User: The target is a bacterial SCP2 sterol-binding domain-containing protein.

Target sequence: MPFYTSPTQFYDCLGELFGRISAEGDASLKSLTDSKLVFRFQCLDPAAEITINGRTTPAQHHFGPVNLPPTLDITLPADTLHHIMLGELGIMKALGSGKLKIKGPMLKAKALGDLFGRSQALYPQVLREKGLL

Starting minibinder: MSDKEFIRDLAHKFSDDPEVAEAARDLVEQLVEGLERGSSLDELVAYLERAFDLAERLDPRSREAFDRAIQRFVKLIRRRAQ

In silico complex, binder last:
């Protein structure tokens, strides 16, 4: 059974998370902003689209479709992204097991490391405060 | 050309820059050998993690070639799991 019942619920959780990461200051996402890459996460179950824009300082995010061509286009279940954001699943294991697919220069996904690291530290509390953990 | 031969041929496209390019070529060989001997998913994933770390040290041209090799390797890992 999917953890999130709607894309709106998923976006609400991620929006709170990204807000807290942003409040830590620009240096917290240095790997992302140094990369100047744009990542699109195309989630399933529920259908959701998240764009992470590393071309700005501070980095920006968008929920839903945007006119911003991604450098890397990543397809995965929402639950897979959820587990990665909690630090419960490594992106390489998701990739090798087939739960996650990447279109584009695959090795550049390493630039997401700071984002996932900050998420692992912060997302459990976000979910607890929303009554989801 | 088999996927393993393709991956090995791409390793020759890494620049002649000595230490980092040689490490990338060695890692490609380790990935192929691990696949051939039937290494576990966790072992193969550890090789992928090393590839991602090493890629930061490559020049852009070598990184592009290395990326193509790694994409083929991921394909082979997935096929074996099925």
């Amino acid at each position: 059974m999917p953890f999130y019942t709607s894309p709106t619920q998923f976006y609400d959780c991620l929006g709170e998370l990204f807000g807290r990461i942003s409040a830590e200051g620009d240096a917290s996402l240095k790997s992302l902003t140094d990369s100047k890459l744009v990542f699109r996460f195309q989630c399933l179950d529920p259908a959701a689209e998240i764009t992470i824009n590393g071309r700005t300082t501070p980095a920006q995010h968008h929920f839903g479709p945007v006119n911003l061509p991604p450098t890397l286009d990543i397809t995965l279940p929402a639950d897979t992204l959820h587990h990665i954001m909690l630090g419960e699943l490594g992106i390489m294991k998701a990739l090798g097991s087939g739960k996650l697919k990447i279109k584009g220069p695959m090795l550049k996904a390493k630039a997401l490391g700071d984002l996932f690291g900050r998420s692992q530290a912060l997302y459990p509390q976000v979910l607890r405060e929303k009554g989801l953990l | 050309m088999s996927d393993k031969e393709f991956i090995r041929d791409l390793a020759h496209k890494f620049s002649d820059d000595p230490e980092v390019a040689e490490a990338a070529r060695d890692l490609v060989e380790q990935l192929v050998e691990g696949l051939e001997r039937g290494s576990s998913l966790d072992e193969l994933v550890a090789y992928l993690e090393r590839a991602f770390d090493l890629a930061e040290r490559l020049d852009p041209r070598s990184r592009e070639a290395f990326d193509r090799a790694i994409q083929r390797f991921v394909k082979l890992i997935r096929r074996r799991a099925q």

Reply: All structures and binding changes discussed here are computational predictions, not experimental observations.

User: The first design combines A51Y, F52I and I77S in the binder's helices 3 and 4. Ala51 grazes target Leu107, Phe52 packs against Met92, Met106, Leu107 and Lys110, and Ile77 rests on Gly96. What happens?

Reply: Predicted binding is much weaker, and no reliable pose emerges. Losing the broadly packed Phe52 ring is a plausible cause, but the three mutations cannot be separated. The starting design remains the incumbent, the best so far.

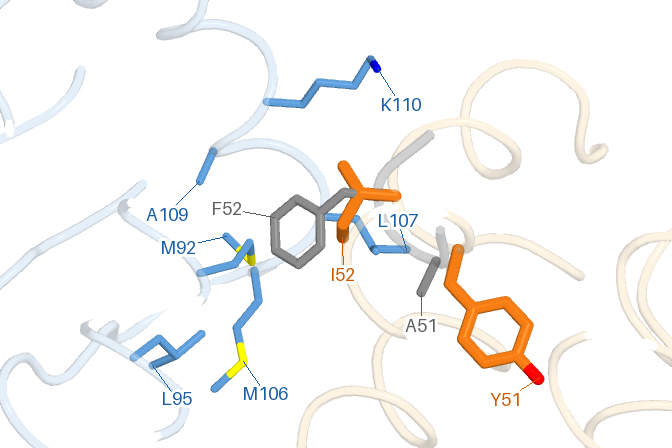
F52I and A51Y near target Met92, Met106, Leu107 and Lys110, with old side chains gray, new ones orange and target residues blue. Only one of the repeated predictions is pictured each time, with dashes for its possible hydrogen bonds; the text counts only contacts that most of the models share.

User: What about D67E? In helix 4, Asp67 lies against target Pro105, Met106 and Leu107 and hydrogen-bonds to the backbone of the latter two.

Reply: Predicted affinity decreases, so Asp67 stays. Glutamate makes the same contacts, but binder Val74 loses touch with target Met106. The extra methylene may force a small shift in the helix to preserve the hydrogen bonds.

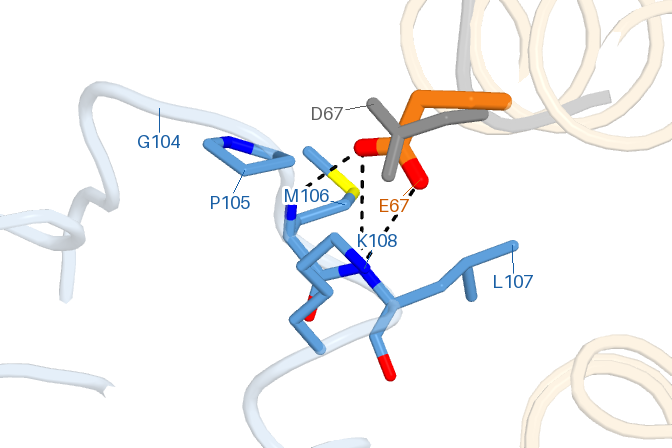
D67E beside target Pro105, Met106 and Leu107.

User: Further along helix 4, Arg78 hydrogen-bonds to the backbone of target Leu95 and Leu100 and packs against Leu95 and Gly98. How does R78K fare?

Reply: It is predicted to impair binding and is dropped. Lysine keeps only the Gly98 contact, while binder Leu48 parts from target Met92 and binder Phe52 from Lys110. Charge alone seems insufficient: arginine's branched guanidinium can bridge backbone carbonyls in a way that lysine's amine does not here.

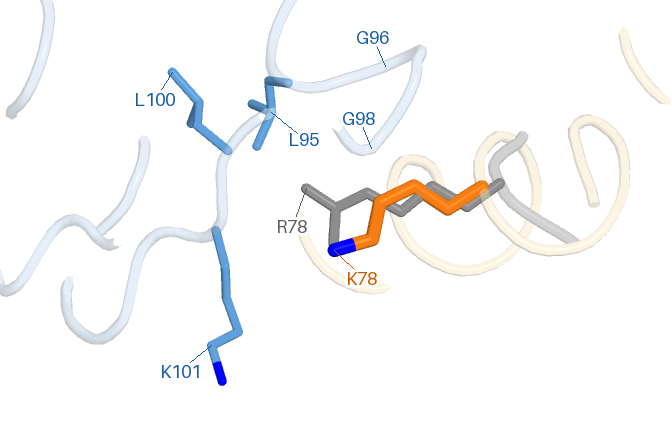
R78K with target Leu95, Gly98 and Leu100.

User: And F52Y, which adds a hydroxyl to the ring lying among target Met92, Met106, Leu107 and Lys110?

Reply: Predicted binding is weaker, and Phe52 is retained. Tyrosine gains hydrogen bonds to the backbone of target Ala109 and Lys110, but both it and binder Asp67 stop packing against Met106. Satisfying the hydroxyl probably moves the ring at the expense of its hydrophobic fit.

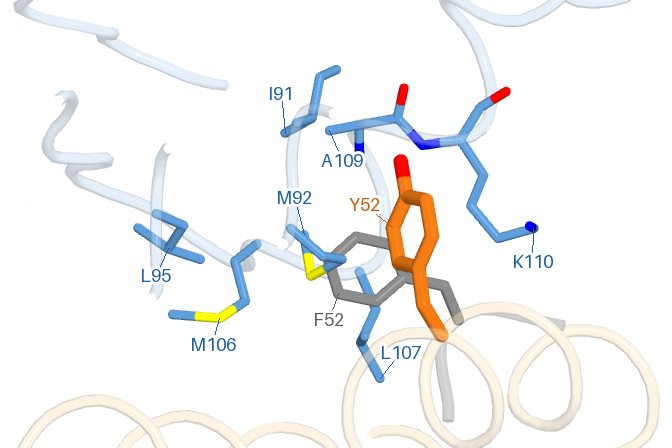
F52Y among target Met92, Met106, Leu107, Ala109 and Lys110.

User: E49R reverses a charge in helix 3, where Glu49 leans on target Met92. What is the result?

Reply: Predicted affinity is essentially unchanged, so the incumbent stands. Arginine also leans on Met92, and binder Phe52 picks up target Leu95. The contact at position 49 likely uses the side chain's carbon stem, leaving its charge unimportant.

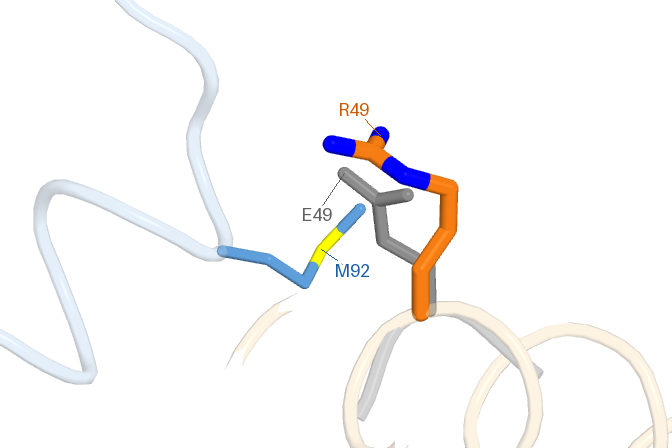
E49R next to target Met92.

User: Consider F52D, I70M and V74Y together. Phe52 sits among target Met92, Met106, Leu107 and Lys110, while in helix 4, Ile70 touches Leu107 and Val74 touches Leu95 and Met106.

Reply: Predicted affinity decreases sharply, and the design is discarded. The binder adopts a different pose: Asp52 forms a salt bridge with target Lys108, Met70 only brushes Met106 and Leu107, and Tyr74 covers Met92, Leu95, Gly96 and Met106. A carboxylate probably suits the hydrophobic site of Phe52 poorly, though any of the mutations could contribute.

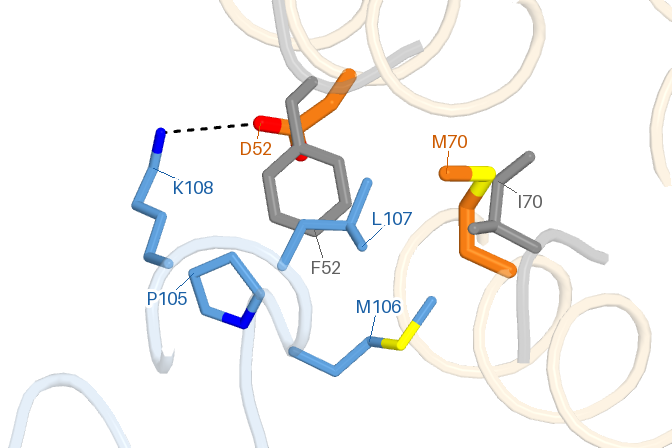
F52D and I70M near target Met106, Leu107 and Lys108, with the old binder superposed on the new pose.

User: What do L41Y, Q71E and R78T do together? Leu41 in helix 3 contacts target Lys93 and Gly96, Gln71 in helix 4 contacts Met106, and Arg78 holds the backbone of Leu95 and Leu100.

Reply: They are predicted to impair binding severely, leaving no trustworthy pose, and none is kept. Threonine is presumably too short to replace arginine's hydrogen bonds. That fits the R78K result, but the other two mutations may share the blame.

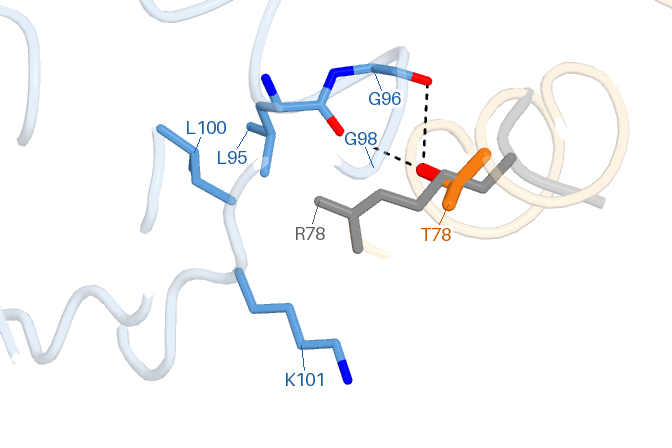
R78T with target Leu95, Gly98 and Leu100.

User: How about L41F, E49H and I70V? Leu41 meets target Lys93 and Gly96, Glu49 meets Met92, and Ile70 meets Leu107.

Reply: Predicted binding is stronger, and this design becomes the incumbent. Phe41 keeps leucine's contacts and extends to target Ser97. His49 and Val70 keep their predecessors' partners, and binder Phe52 reaches target Leu95. A flat ring may cover the helix surface around Gly96 well, since glycine has no side chain in the way, but this design does not isolate that effect.

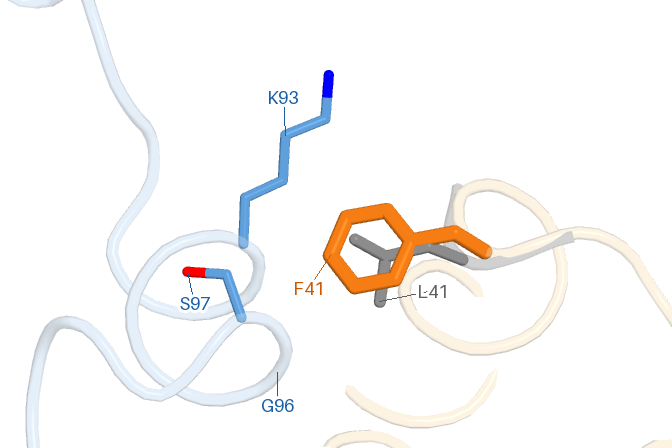
L41F against target Lys93, Gly96 and Ser97.

User: V70I restores the original residue where Val70 now touches target Leu107. Does it matter?

Reply: Predicted affinity stays about level, and Val70 is carried forward. Isoleucine touches Leu107 too, so either branched hydrophobic residue seems adequate. This suggests that the preceding gain comes from L41F, E49H or both.

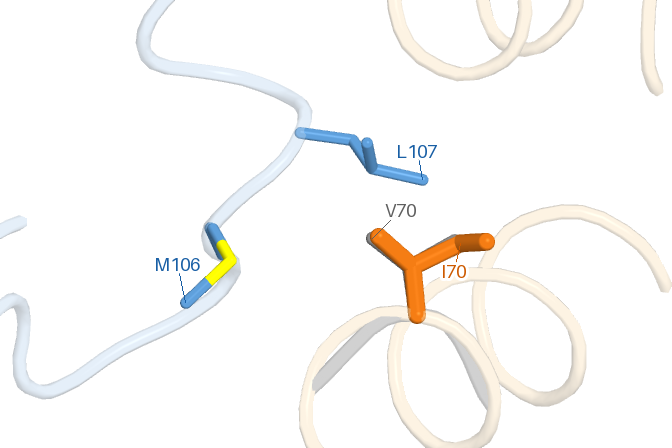
V70I beside target Met106 and Leu107.

User: What about S62D? Ser62, in helix 4, has no persistent contact with the target.

Reply: Predicted binding hardly changes, so serine stays. Aspartate finds no partner either, and its charge is probably too distant to matter.

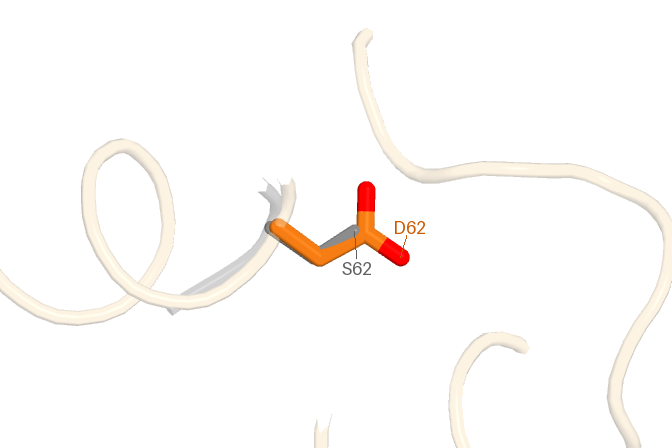
S62D, with no target residue close enough to draw.

User: Take D67T, Q71Y and I77S. Asp67 packs along target Pro105 to Leu107 and bonds to the Met106 and Leu107 backbone. Gln71 touches Met106 and, in this incumbent, hydrogen-bonds to the Gly104 backbone. Ile77 rests on Gly96.

Reply: Predicted affinity decreases greatly, with no dependable pose, so the incumbent holds. The design replaces both residues that hydrogen-bond to this stretch of target backbone, a likely cost, although it also removes hydrophobic bulk at position 77.

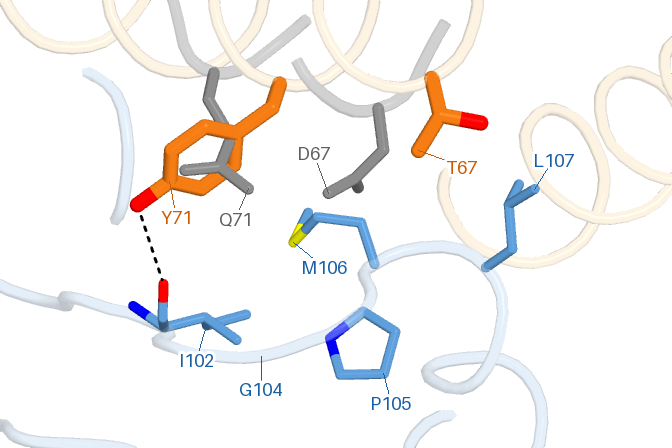
D67T and Q71Y along target Gly104, Pro105, Met106 and Leu107.

User: And I77V alone, trimming the side chain that rests on target Gly96?

Reply: There is no appreciable change in predicted binding, and Ile77 remains. Valine still reaches Gly96, so isoleucine's extra carbon appears dispensable. Whether polar serine would do is unresolved, because it appears only alongside other mutations.

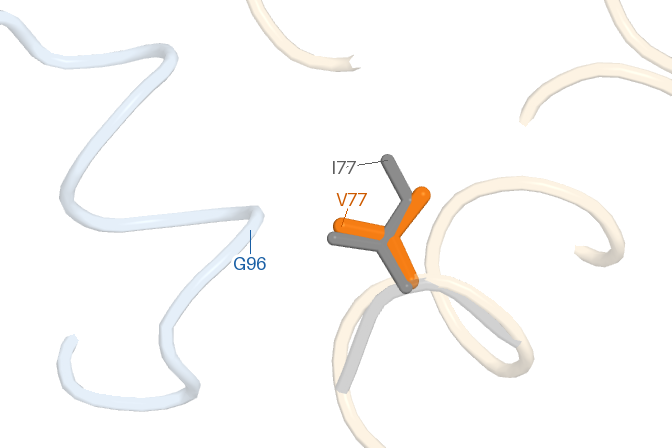
I77V next to target Gly96.

User: What comes of L48F, A51G and D67E? In helix 3, Leu48 contacts target Met92 and Ala51 skims Leu107, while Asp67 bonds to the Met106 and Leu107 backbone.

Reply: Predicted binding is far weaker and no credible pose is found, so all three are dropped. D67E is already unfavorable alone in the starting design. Phenylalanine may add crowding and glycine may loosen the helix, but their shares are unknown.

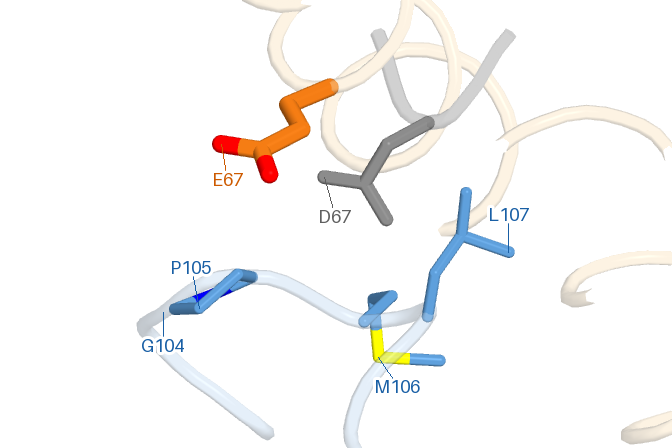
D67E with target Gly104, Pro105, Met106 and Leu107.

User: Arg63, early in helix 4, makes only glancing contact with target Leu107. What does R63F do?

Reply: Predicted affinity increases, making this the new incumbent. Phe63 packs against target Pro105, Leu107 and Lys108. Binder Val70 gains contact with Met106, while Asp67 stops packing against that residue but keeps its hydrogen bonds. The ring probably buries nonpolar surface that arginine leaves open, and removing a positive charge near Lys108 may also help.

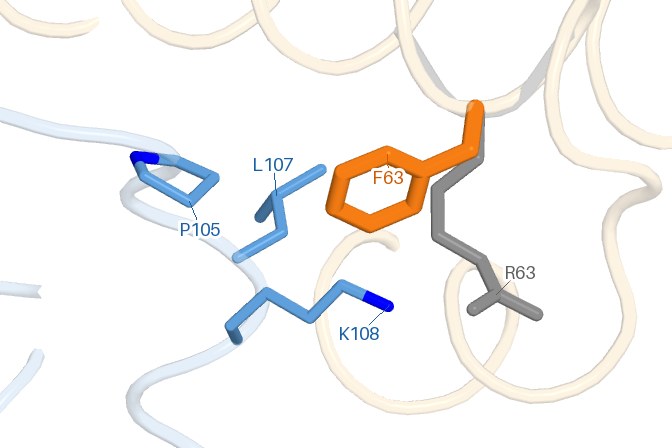
R63F against target Pro105, Leu107 and Lys108.

User: At the far end of helix 4, Ala81 just brushes target Gly96. How does A81I fare?

Reply: Predicted binding is about the same, and alanine is kept. Isoleucine packs against target Ser97, but a contact with a small polar residue at the rim likely buries too little to count.

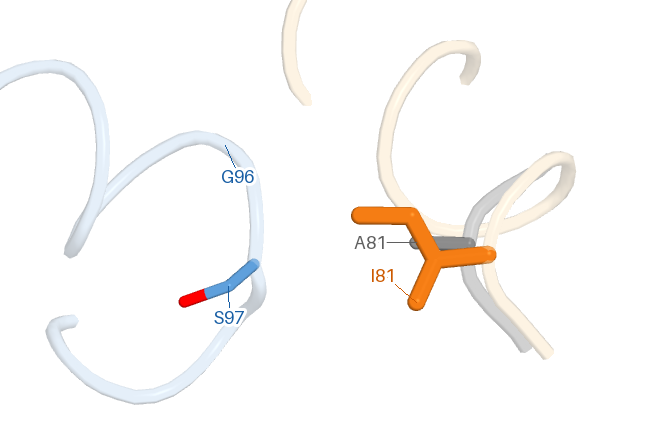
A81I near target Gly96 and Ser97.

User: And G34A? Gly34 lies in helix 2 and makes no lasting target contact.

Reply: The incumbent stays, since predicted affinity barely moves. Alanine makes no contact either. It generally favors helices more than glycine does, but no benefit shows in the modelled binding.

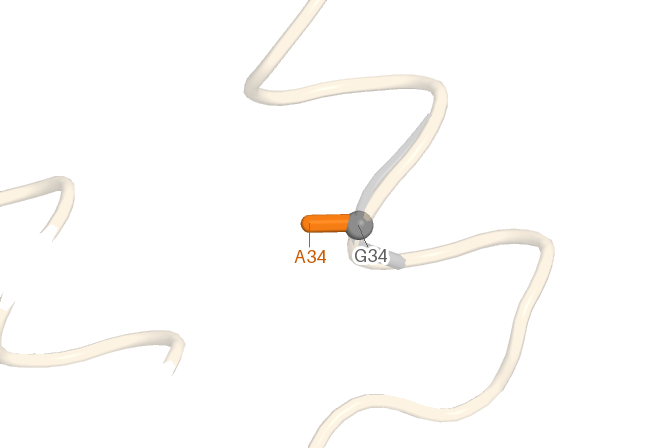
G34A, with no target residue near enough to show.

User: What about R50Q? Arg50 is in helix 3 and has no stable contact with the target.

Reply: Predicted binding is effectively unaltered, so Arg50 remains. Glutamine also stays clear of the target, suggesting that this position contributes little despite neighboring the interface.

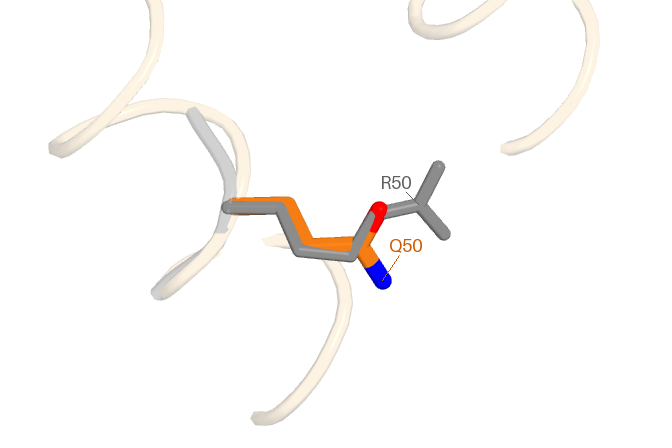
R50Q, with no target residue within drawing range.

User: Which design is best overall, and what does this target want from a binder?

Reply: The best carries L41F, E49H, R63F and I70V. Its predicted binding is stronger than the starting design's, and its interface is modelled with confidence.

Final sequence: MSDKEFIRDLAHKFSDDPEVAEAARDLVEQLVEGLERGSSFDELVAYLHRAFDLAERLDPRSFEAFDRAVQRFVKLIRRRAQ

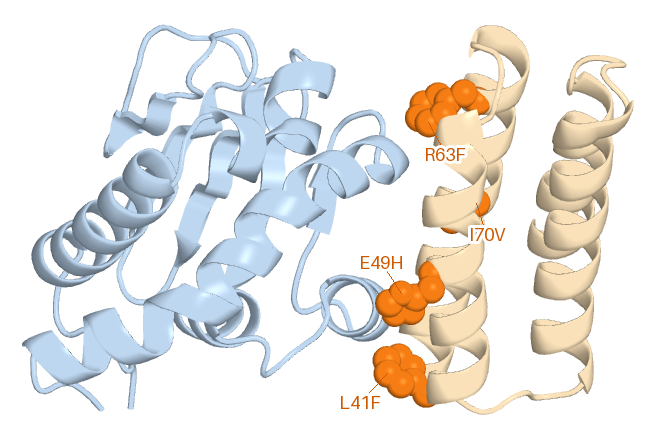
The final complex, with the target pale blue, the binder pale orange and side chains that differ from the start as orange spheres.

The predictions favor hydrophobic packing from binder helices 3 and 4 over target Met92, Leu95, Met106 and Leu107. Phenylalanine at position 52 is central, with Val45, Leu48, Phe66 and Val74 lining the interface around it. Valine and isoleucine both serve at 70 and 77. At the edges, phenylalanine is favored at 63, against target Pro105, Leu107 and Lys108. It may also help at 41, over Gly96 and Ser97, although its effect is never separated from that of His49.

They also favor polar side chains that fit the target's exposed backbone: aspartate at 67 for Met106 and Leu107, and arginine at 78 for Leu95 and Leu100. Binder Gln71 bonds to target Gly104, and binder Asp42 and Asp53 form salt bridges with Lys93 and Lys110, but none of these three is tested alone. The single mutations at 34, 49, 50, 62 and 81 make little difference.

What the predictions disfavor is disturbing the anchors at 52, 67 and 78. Even the conservative F52Y, D67E and R78K lower predicted affinity, and every combination that alters one of these positions lowers it greatly.